# Reading mutations in a minibinder against a putative pre-16S rRNA nuclease

Target, a putative pre-16S rRNA nuclease from Synergistota: MPRIICLDVGTVRIGVAVSDPLGMFAQGIAVWKAEGPWMDELERAFERYDTGCLLVGLPIREDGTIGPSAQRVQDVVKAIQRRFPMITVKYWDERYSTCTATGYLLEGNVSRRKRKQSVDKIAAAVILQSYMDAKGADRF

Starting minibinder, 70 residues: LRPTLIYLVRLYIANLGKLNISQETYDEAYNYGMRTIAKLENSDDIDEQFRYIFDAEEYFQKFLEEVAAQ

Here is the predicted structure of the unmutated complex.
């Protein structure tokens, strides 16, 4: 099965997760600064895991509409597709991540940089895990 | 934080049943997952909780790499 790289695109930080070779478990692997060279980091991740499969969390509003946060993520994905025109991108609606609200609610209590990065890795892993559990044997 | 982390480990345990592995191999991974849940349930220290979940992620990644190599 192809490995899947997952991004949780924030305004300050980008959380990164990857699937195992059997497509069963998500692992949070990195947090990139949104103002840093994260496109270069993403290129290295595609090479390291020998994949062009990119999953991106989409923060759709609870009523199912695209708000400013989801639009910003879509704009970031358009930039990614311009840089890497041969990749396959899919969105995963973050409302399907049953623990998303709980994980983000604890961010206010996580003040240290290490803890914030840990939260972002977990958020990315939750998005990817939710996708794999819902899609199972589906090819990306 | 804690409910999210426990949820992830429960998914890891649930997915073990989809693998073609021996009962001994299944029991080892199942017990690791259950011990991780117990550690998370008994921890009020956020740094400990992150350590427990990251250790579990590493354990299950290595476990699946070994299973995939068979």
């Amino acid at each position: 099965m192809p490995r899947i790289i997952c991004l949780d695109v924030g305004t300050v930080r980008i959380g990164v997760a990857v699937s195992d070779p059997l497509g069963m478990f998500a692992q949070g692997i990195a947090v990139w600064k949104a103002e840093g060279p994260w496109m270069d980091e993403l290129e290295r991740a595609f090479e390291r895991y020998d994949t062009g499969c990119l999953l991106v969390g989409l923060p759709i509003r609870e009523d199912g509409t695209i708000g400013p946060s989801a639009q910003r993520v879509q704009d970031v994905v358009k930039a990614i597709q311009r840089r890497f025109p041969m990749i396959t991108v899919k969105y995963w609606d973050e409302r399907y991540s049953t623990c998303t609200a709980t994980g983000y609610l604890l961010e206010g209590n996580v003040s240290r940089r290490k803890r914030k990065q840990s939260v972002d890795k977990i958020a990315a892993a939750v998005i990817l895990q939710s996708y794999m559990d819902a899609k199972g044997a589906d090819r990306f | 934080l804690r409910p999210t982390l426990i949820y992830l480990v429960r998914l890891y345990i649930a997915n073990l049943g989809k693998l073609n592995i021996s009962q001994e191999t299944y029991d080892e991974a199942y017990n690791y997952g259950m011990r991780t849940i117990a550690k998370l349930e008994n921890s009020d220290d956020i740094d400990e909780q992150f350590r427990y979940i990251f250790d579990a992620e590493e354990y299950f990644q290595k476990f699946l790499e070994e299973v995939a190599a068979q």

The target site joins a helical surface, including Arg115, Ile122 and Asp133, to a loop and strand spanning Asp20 to Gly28. The binder meets it with helices 1 and 3. Every structure and binding outcome here is computed, with nothing measured. Each design is compared with its parent, the best design up to that point.

## Leu5Glu and Phe50Ile

Q: What do Leu5Glu in helix 1 and Phe50Ile in helix 3 do together?

A: The design is expected to be a weaker binder, so the parent stays. Binder Leu5 and Phe50 both rest against target Ile122, and the mutant has no reliable pose. A charge beside that hydrophobic residue, a smaller side chain at 50, or both could be responsible.

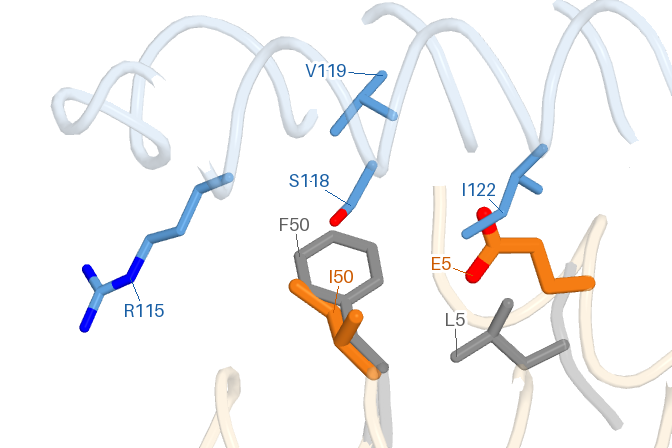
Leu5Glu and Phe50Ile overlaid on the parent's pose, with old side chains gray, new ones orange, and target Arg115, Ser118, Val119 and Ile122 blue. Each close-up shows one of several predicted models, with close polar atoms joined by dashes; some don't hold up in repeat predictions, and the text doesn't count them.

## Ile46Val

Q: How does Ile46Val in helix 3 fare?

A: Predicted binding is about the same, and Ile46 stays. Isoleucine grazes target Asn109 and Arg115, while the shorter valine settles against Arg115 without evident benefit.

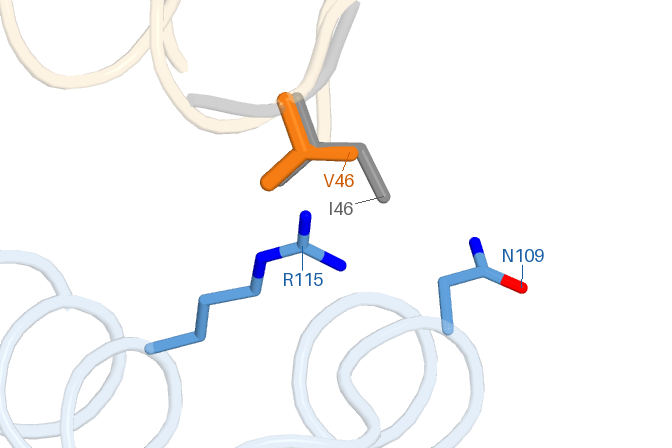
Ile46Val beside target Asn109 and Arg115.

## Phe50Pro

Q: What follows from Phe50Pro?

A: By the model, this design is less likely to bind, and it is dropped. The parent's ring lies across target Arg115, Ser118 and Ile122, whereas the mutant cannot be placed confidently. Proline removes that broad surface and may also distort helix 3.

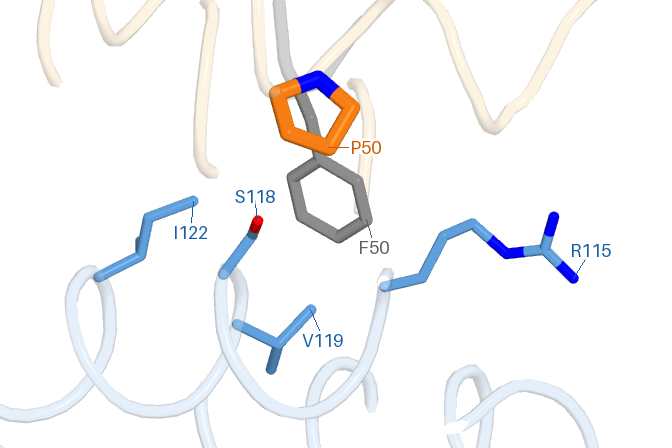
Phe50Pro with target Arg115, Ser118, Val119 and Ile122.

## Phe50Asn

Q: How does Phe50Asn compare with the parent?

A: A weaker binder is expected, so Phe50 stays. No dependable pose emerges. A small polar amide is probably a poor substitute for a ring covering target Ile122.

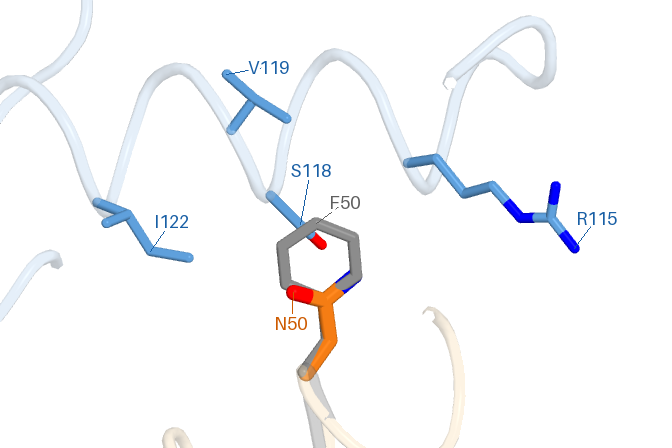
Phe50Asn overlaid on the parent's pose, near target Arg115, Ser118, Val119 and Ile122.

## Leu11Arg

Q: What happens with Leu11Arg in helix 1?

A: This design is expected to be a much stronger binder and becomes the parent. Leucine merely sits against target Asp133. Arginine forms a salt bridge with it and also reaches target Gln129, so matching the charge plausibly explains the gain. Binder Leu8 and Ile53 also pick up contact with target Ile122.

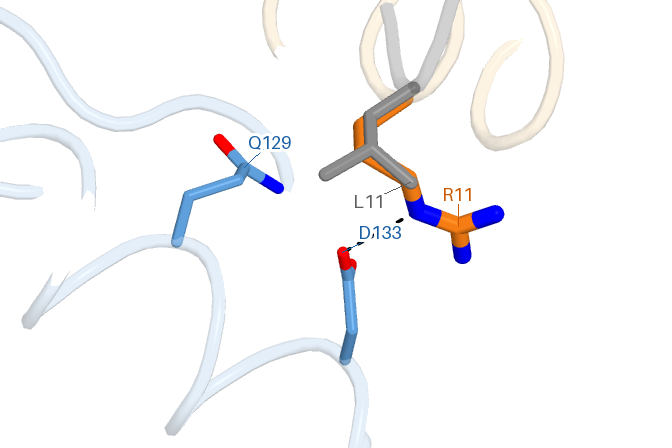
Leu11Arg beside target Gln129 and Asp133.

## Tyr12Asn, Asp47His and Ile53Leu

Q: What comes of Tyr12Asn in helix 1 with Asp47His and Ile53Leu in helix 3?

A: The model finds binding more likely, and all three carry forward. Asn12 still meets target Phe25 but loses tyrosine's hydrogen bond to the target Ala26 backbone. His47 gives up a salt bridge to target Arg115, and Leu53 keeps the contact with target Ile122. These contacts do not explain the gain.

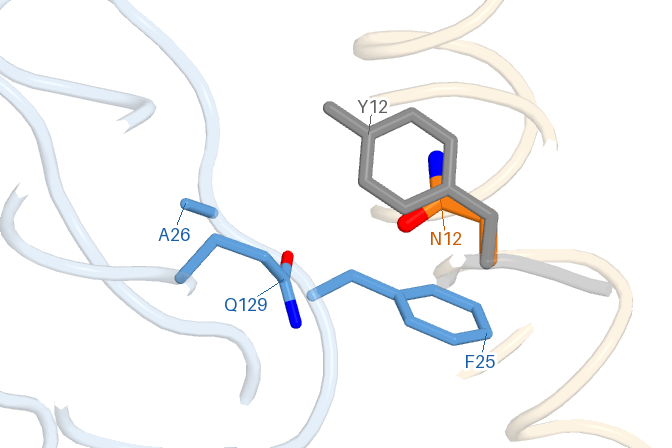
Tyr12Asn near target Phe25, Ala26 and Gln129.

## His47Asp

Q: What does the reversal His47Asp do?

A: It yields a design expected to bind more strongly, which becomes the parent. Histidine only brushes target Arg115, while aspartate restores the salt bridge, which may help in this setting.

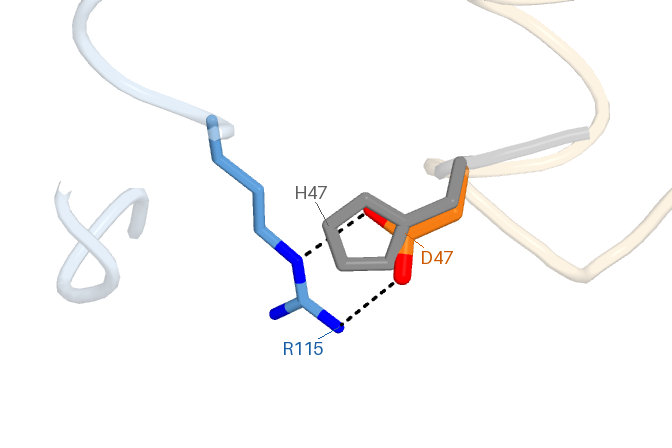
His47Asp beside target Arg115.

## Asn12Tyr

Q: What does the reversal Asn12Tyr do?

A: Binding becomes far less likely, by the model, so Asn12 stays. Both residues touch target Phe25, and tyrosine regains its hydrogen bond to the target Ala26 backbone. Binder Leu8 loses target Ala125 while binder Lys18 gains target Met24, but nothing here clearly accounts for so large a drop.

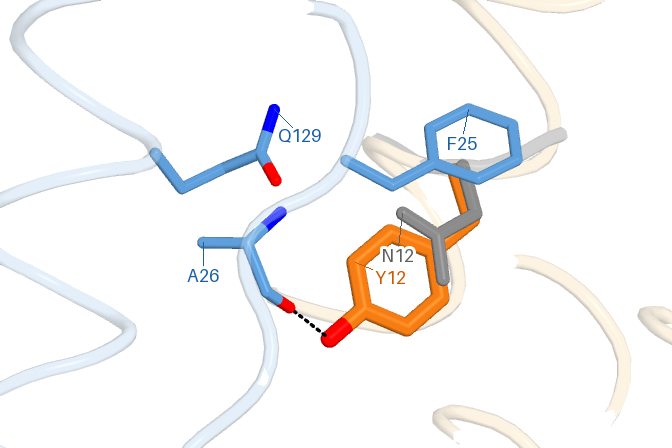
Asn12Tyr near target Phe25, Ala26 and Gln129.

## Arg11Gln, Phe50Met and Phe60Ser

Q: How do Arg11Gln, Phe50Met and Phe60Ser fare together?

A: A much weaker binder is expected, and none is kept. The mutant has no trustworthy pose. It lacks the charge facing target Asp133 and the helix 3 rings covering target Ile122 and Phe25, and any of these losses could matter.

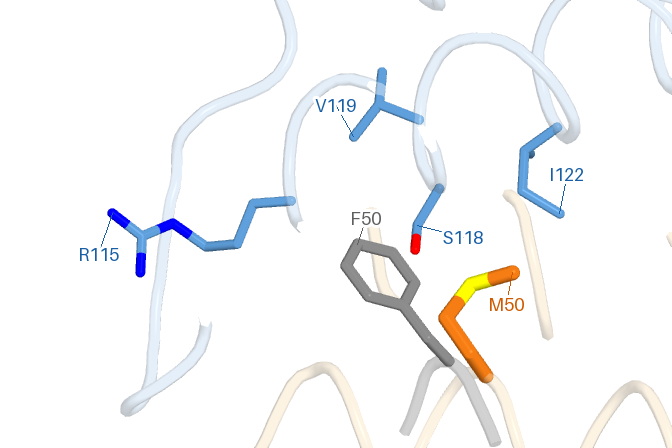
Phe50Met with target Arg115, Ser118, Val119 and Ile122.

## Arg11Ser, Asp47Arg and Leu53Val

Q: What is the effect of Arg11Ser, Asp47Arg and Leu53Val?

A: The design is far less likely to bind, by the model, and is set aside. Ser11 offers target Asp133 a hydrogen bond in place of a salt bridge. Arg47 makes no lasting contact and may be repelled by target Arg115, while Val53 scarcely reaches target Ile122. Their effects cannot be separated.

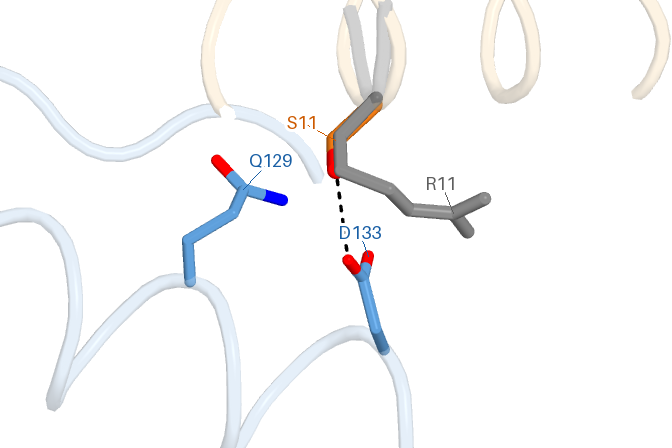
Arg11Ser beside target Gln129 and Asp133.

## Phe50His and Phe60Met

Q: What about Phe50His with Phe60Met?

A: The pair is expected to give a much weaker binder, so both phenylalanines stay. The mutant's placement is uncertain. Histidine is more polar and methionine more flexible than the rings they replace, so they may cover target Ile122 and Phe25 less well.

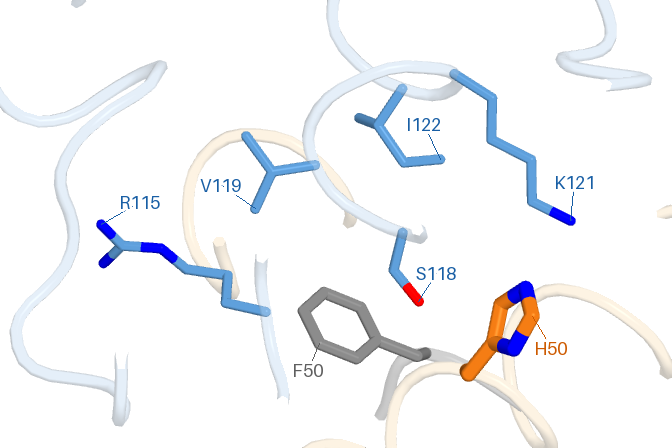
Phe50His with target Arg115, Ser118, Lys121 and Ile122.

## Thr4Ile

Q: How does Thr4Ile, early in helix 1, compare?

A: Binding is about as likely in the model, and Thr4 stays. Both residues only skim target Tyr104, Ile122 and Val126, with isoleucine also grazing Ala101, so the added hydrophobic surface probably goes largely unused.

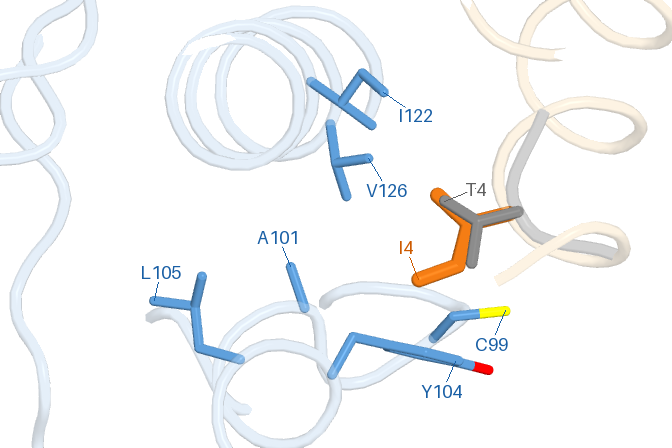
Thr4Ile near target Ala101, Tyr104, Ile122 and Val126.

## Glu57Gln

Q: What does Glu57Gln in helix 3 change?

A: The result is expected to be a stronger binder and becomes the parent. Either residue lies against target Gln27 and hydrogen bonds to the Gly28 backbone. A neutral amide may be easier to bury there than a charge. Binder Gln61 also gains a hydrogen bond to the target Val18 backbone.

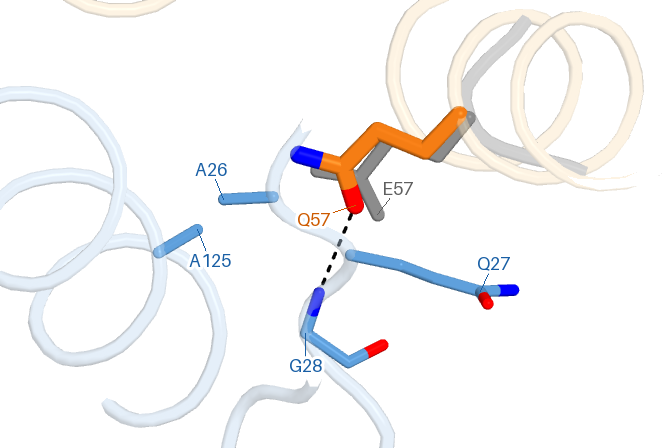
Glu57Gln with target Ala26, Gln27, Gly28 and Ala125.

## Pro3Ala

Q: What follows from Pro3Ala near the start of helix 1?

A: Expected binding hardly moves, and Pro3 stays. Proline's faint contact with target Tyr104 disappears with alanine, suggesting that it contributes little.

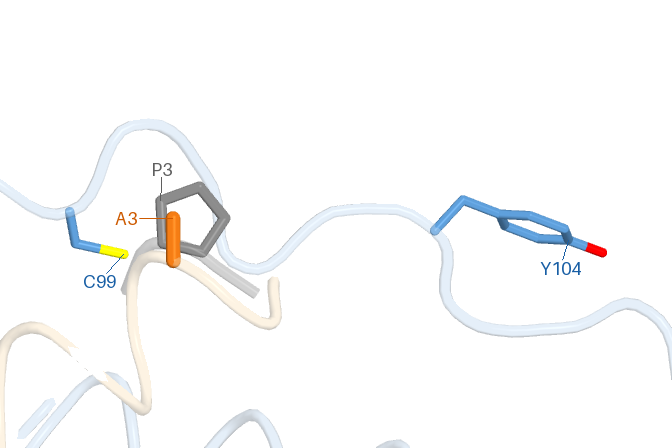
Pro3Ala near target Cys99 and Tyr104.

## Ala68Leu

Q: How does Ala68Leu, late in helix 3, fare?

A: The model puts it level with the parent, which stays. Leucine lies against target Pro21 and Leu22, but binder Gln61 loses hydrogen bonds to target Arg3 and Val18, possibly offsetting any benefit of the larger side chain.

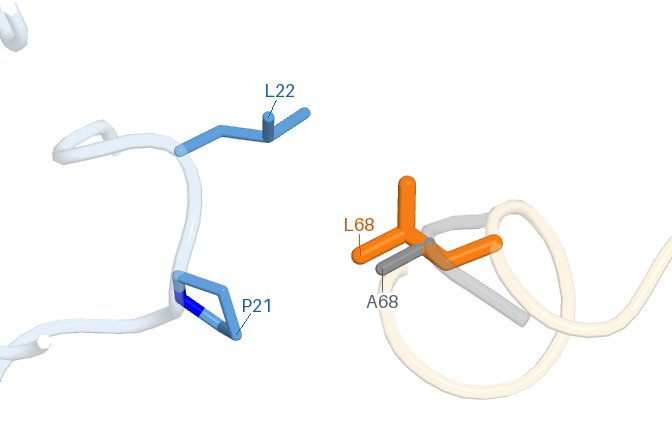
Ala68Leu beside target Pro21 and Leu22.

## Asp47Glu

Q: What happens with Asp47Glu?

A: A similarly strong binder is expected, and Asp47 stays. Both acids form a salt bridge with target Arg115, whose flexible side chain probably accommodates either length.

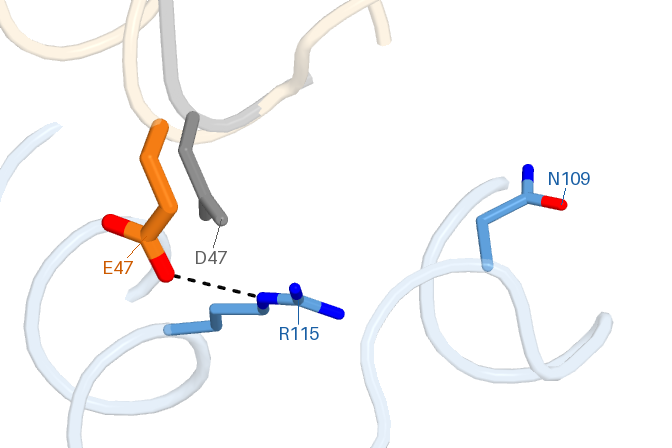
Asp47Glu beside target Asn109 and Arg115.

## Asn12Tyr and Leu64Gly

Q: What does Asn12Tyr do alongside Leu64Gly in helix 3?

A: This design is more likely to bind, by the model, and both mutations carry forward. Tyr12 keeps target Phe25, adds Gln129 and hydrogen bonds to the Ala26 backbone. Leu64 presses on target Asp20, Leu22 and Phe25, which glycine barely reaches. Binder Asn15 and Lys18 gain target Met24.

Asn12Tyr alone does badly in an earlier parent, so removing leucine may make room for tyrosine around target Phe25. That remains an inference, since Leu64Gly is not tested alone and this parent also carries Gln57.

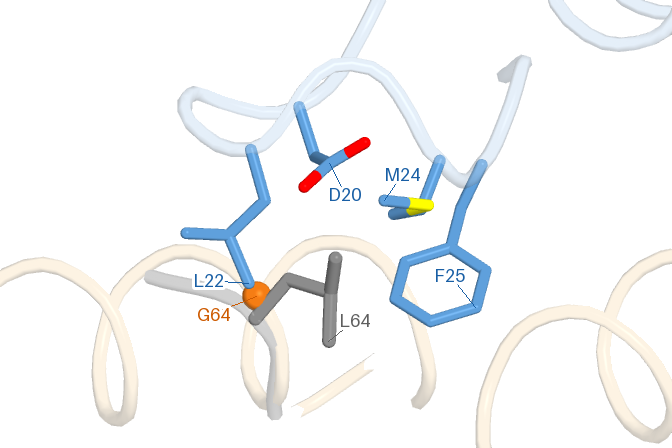
Leu64Gly with target Asp20, Leu22, Met24 and Phe25.

## Asp47Tyr

Q: How does Asp47Tyr compare?

A: Predicted binding is essentially unchanged, and Asp47 stays. Tyrosine loses the salt bridge and only brushes target Ser111 and Arg115, so that bridge appears dispensable in this parent.

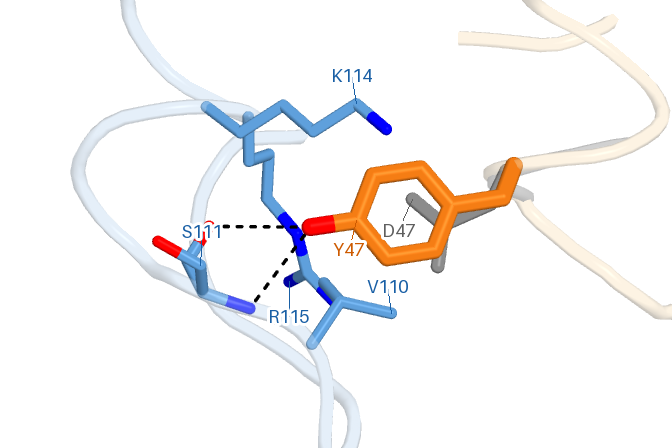
Asp47Tyr near target Val110, Ser111, Lys114 and Arg115.

## Gln61Asn and Glu65Lys

Q: What comes of Gln61Asn and Glu65Lys in helix 3?

A: The design is about as likely to bind, by the model, and neither is kept. Asn61 loses hydrogen bonds to target Arg3 and the Val18 and Phe25 backbones, and Lys65 loses a salt bridge to Arg3. Both still touch the target, and a new hydrogen bond from binder Glu58 to target Gln27 may partly compensate.

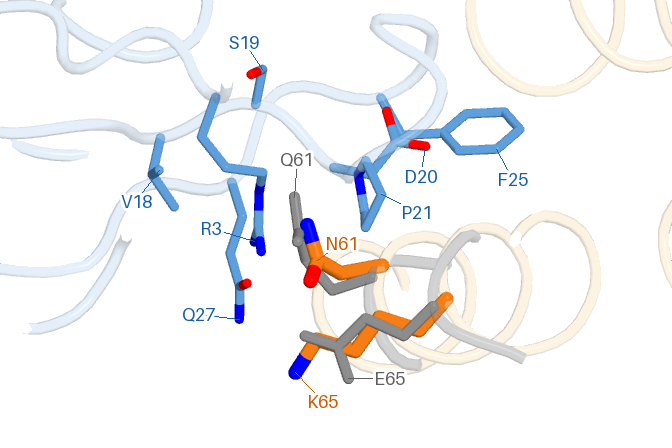
Gln61Asn and Glu65Lys near target Arg3, Val18, Asp20, Pro21, Phe25 and Gln27.

## What this target wants

The best design overall: LRPTLIYLVRRYIANLGKLNISQETYDEAYNYGMRTIAKLENSDDIDEQFRYLFDAQEYFQKFGEEVAAQ

It differs from the start by Leu11Arg, Ile53Leu, Glu57Gln and Leu64Gly, and is expected to be a much stronger binder.

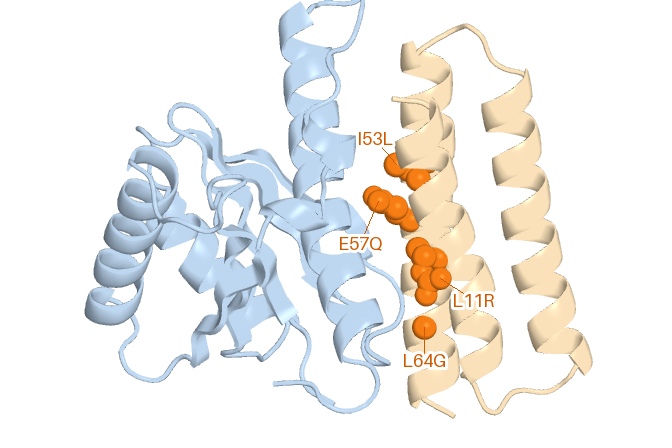
The whole complex, target pale blue and binder pale orange, with side chains that differ from the start as orange spheres.

The predictions favor hydrophobic cover for target Ile122, supplied by binder Leu5, Phe50, Leu53 and Phe54, and for target Phe25, supplied partly by binder Phe60. Around these patches, they favor arginine at binder position 11, facing target Asp133, and neutral glutamine at 57, against the target strand. Tyrosine at 12 is favored over asparagine only in the design that also has Gly64. An acid at 47 suits target Arg115 but is not always needed, and the mutations tried at 3, 4, 46, 61, 65 and 68 make little difference.

The predictions argue against replacing Phe50, since every design that does so fares worse. They also suggest caution about charging position 5, shrinking 53, making 47 positive, or giving up Arg11 or Phe60, although those warnings rest on combined mutations.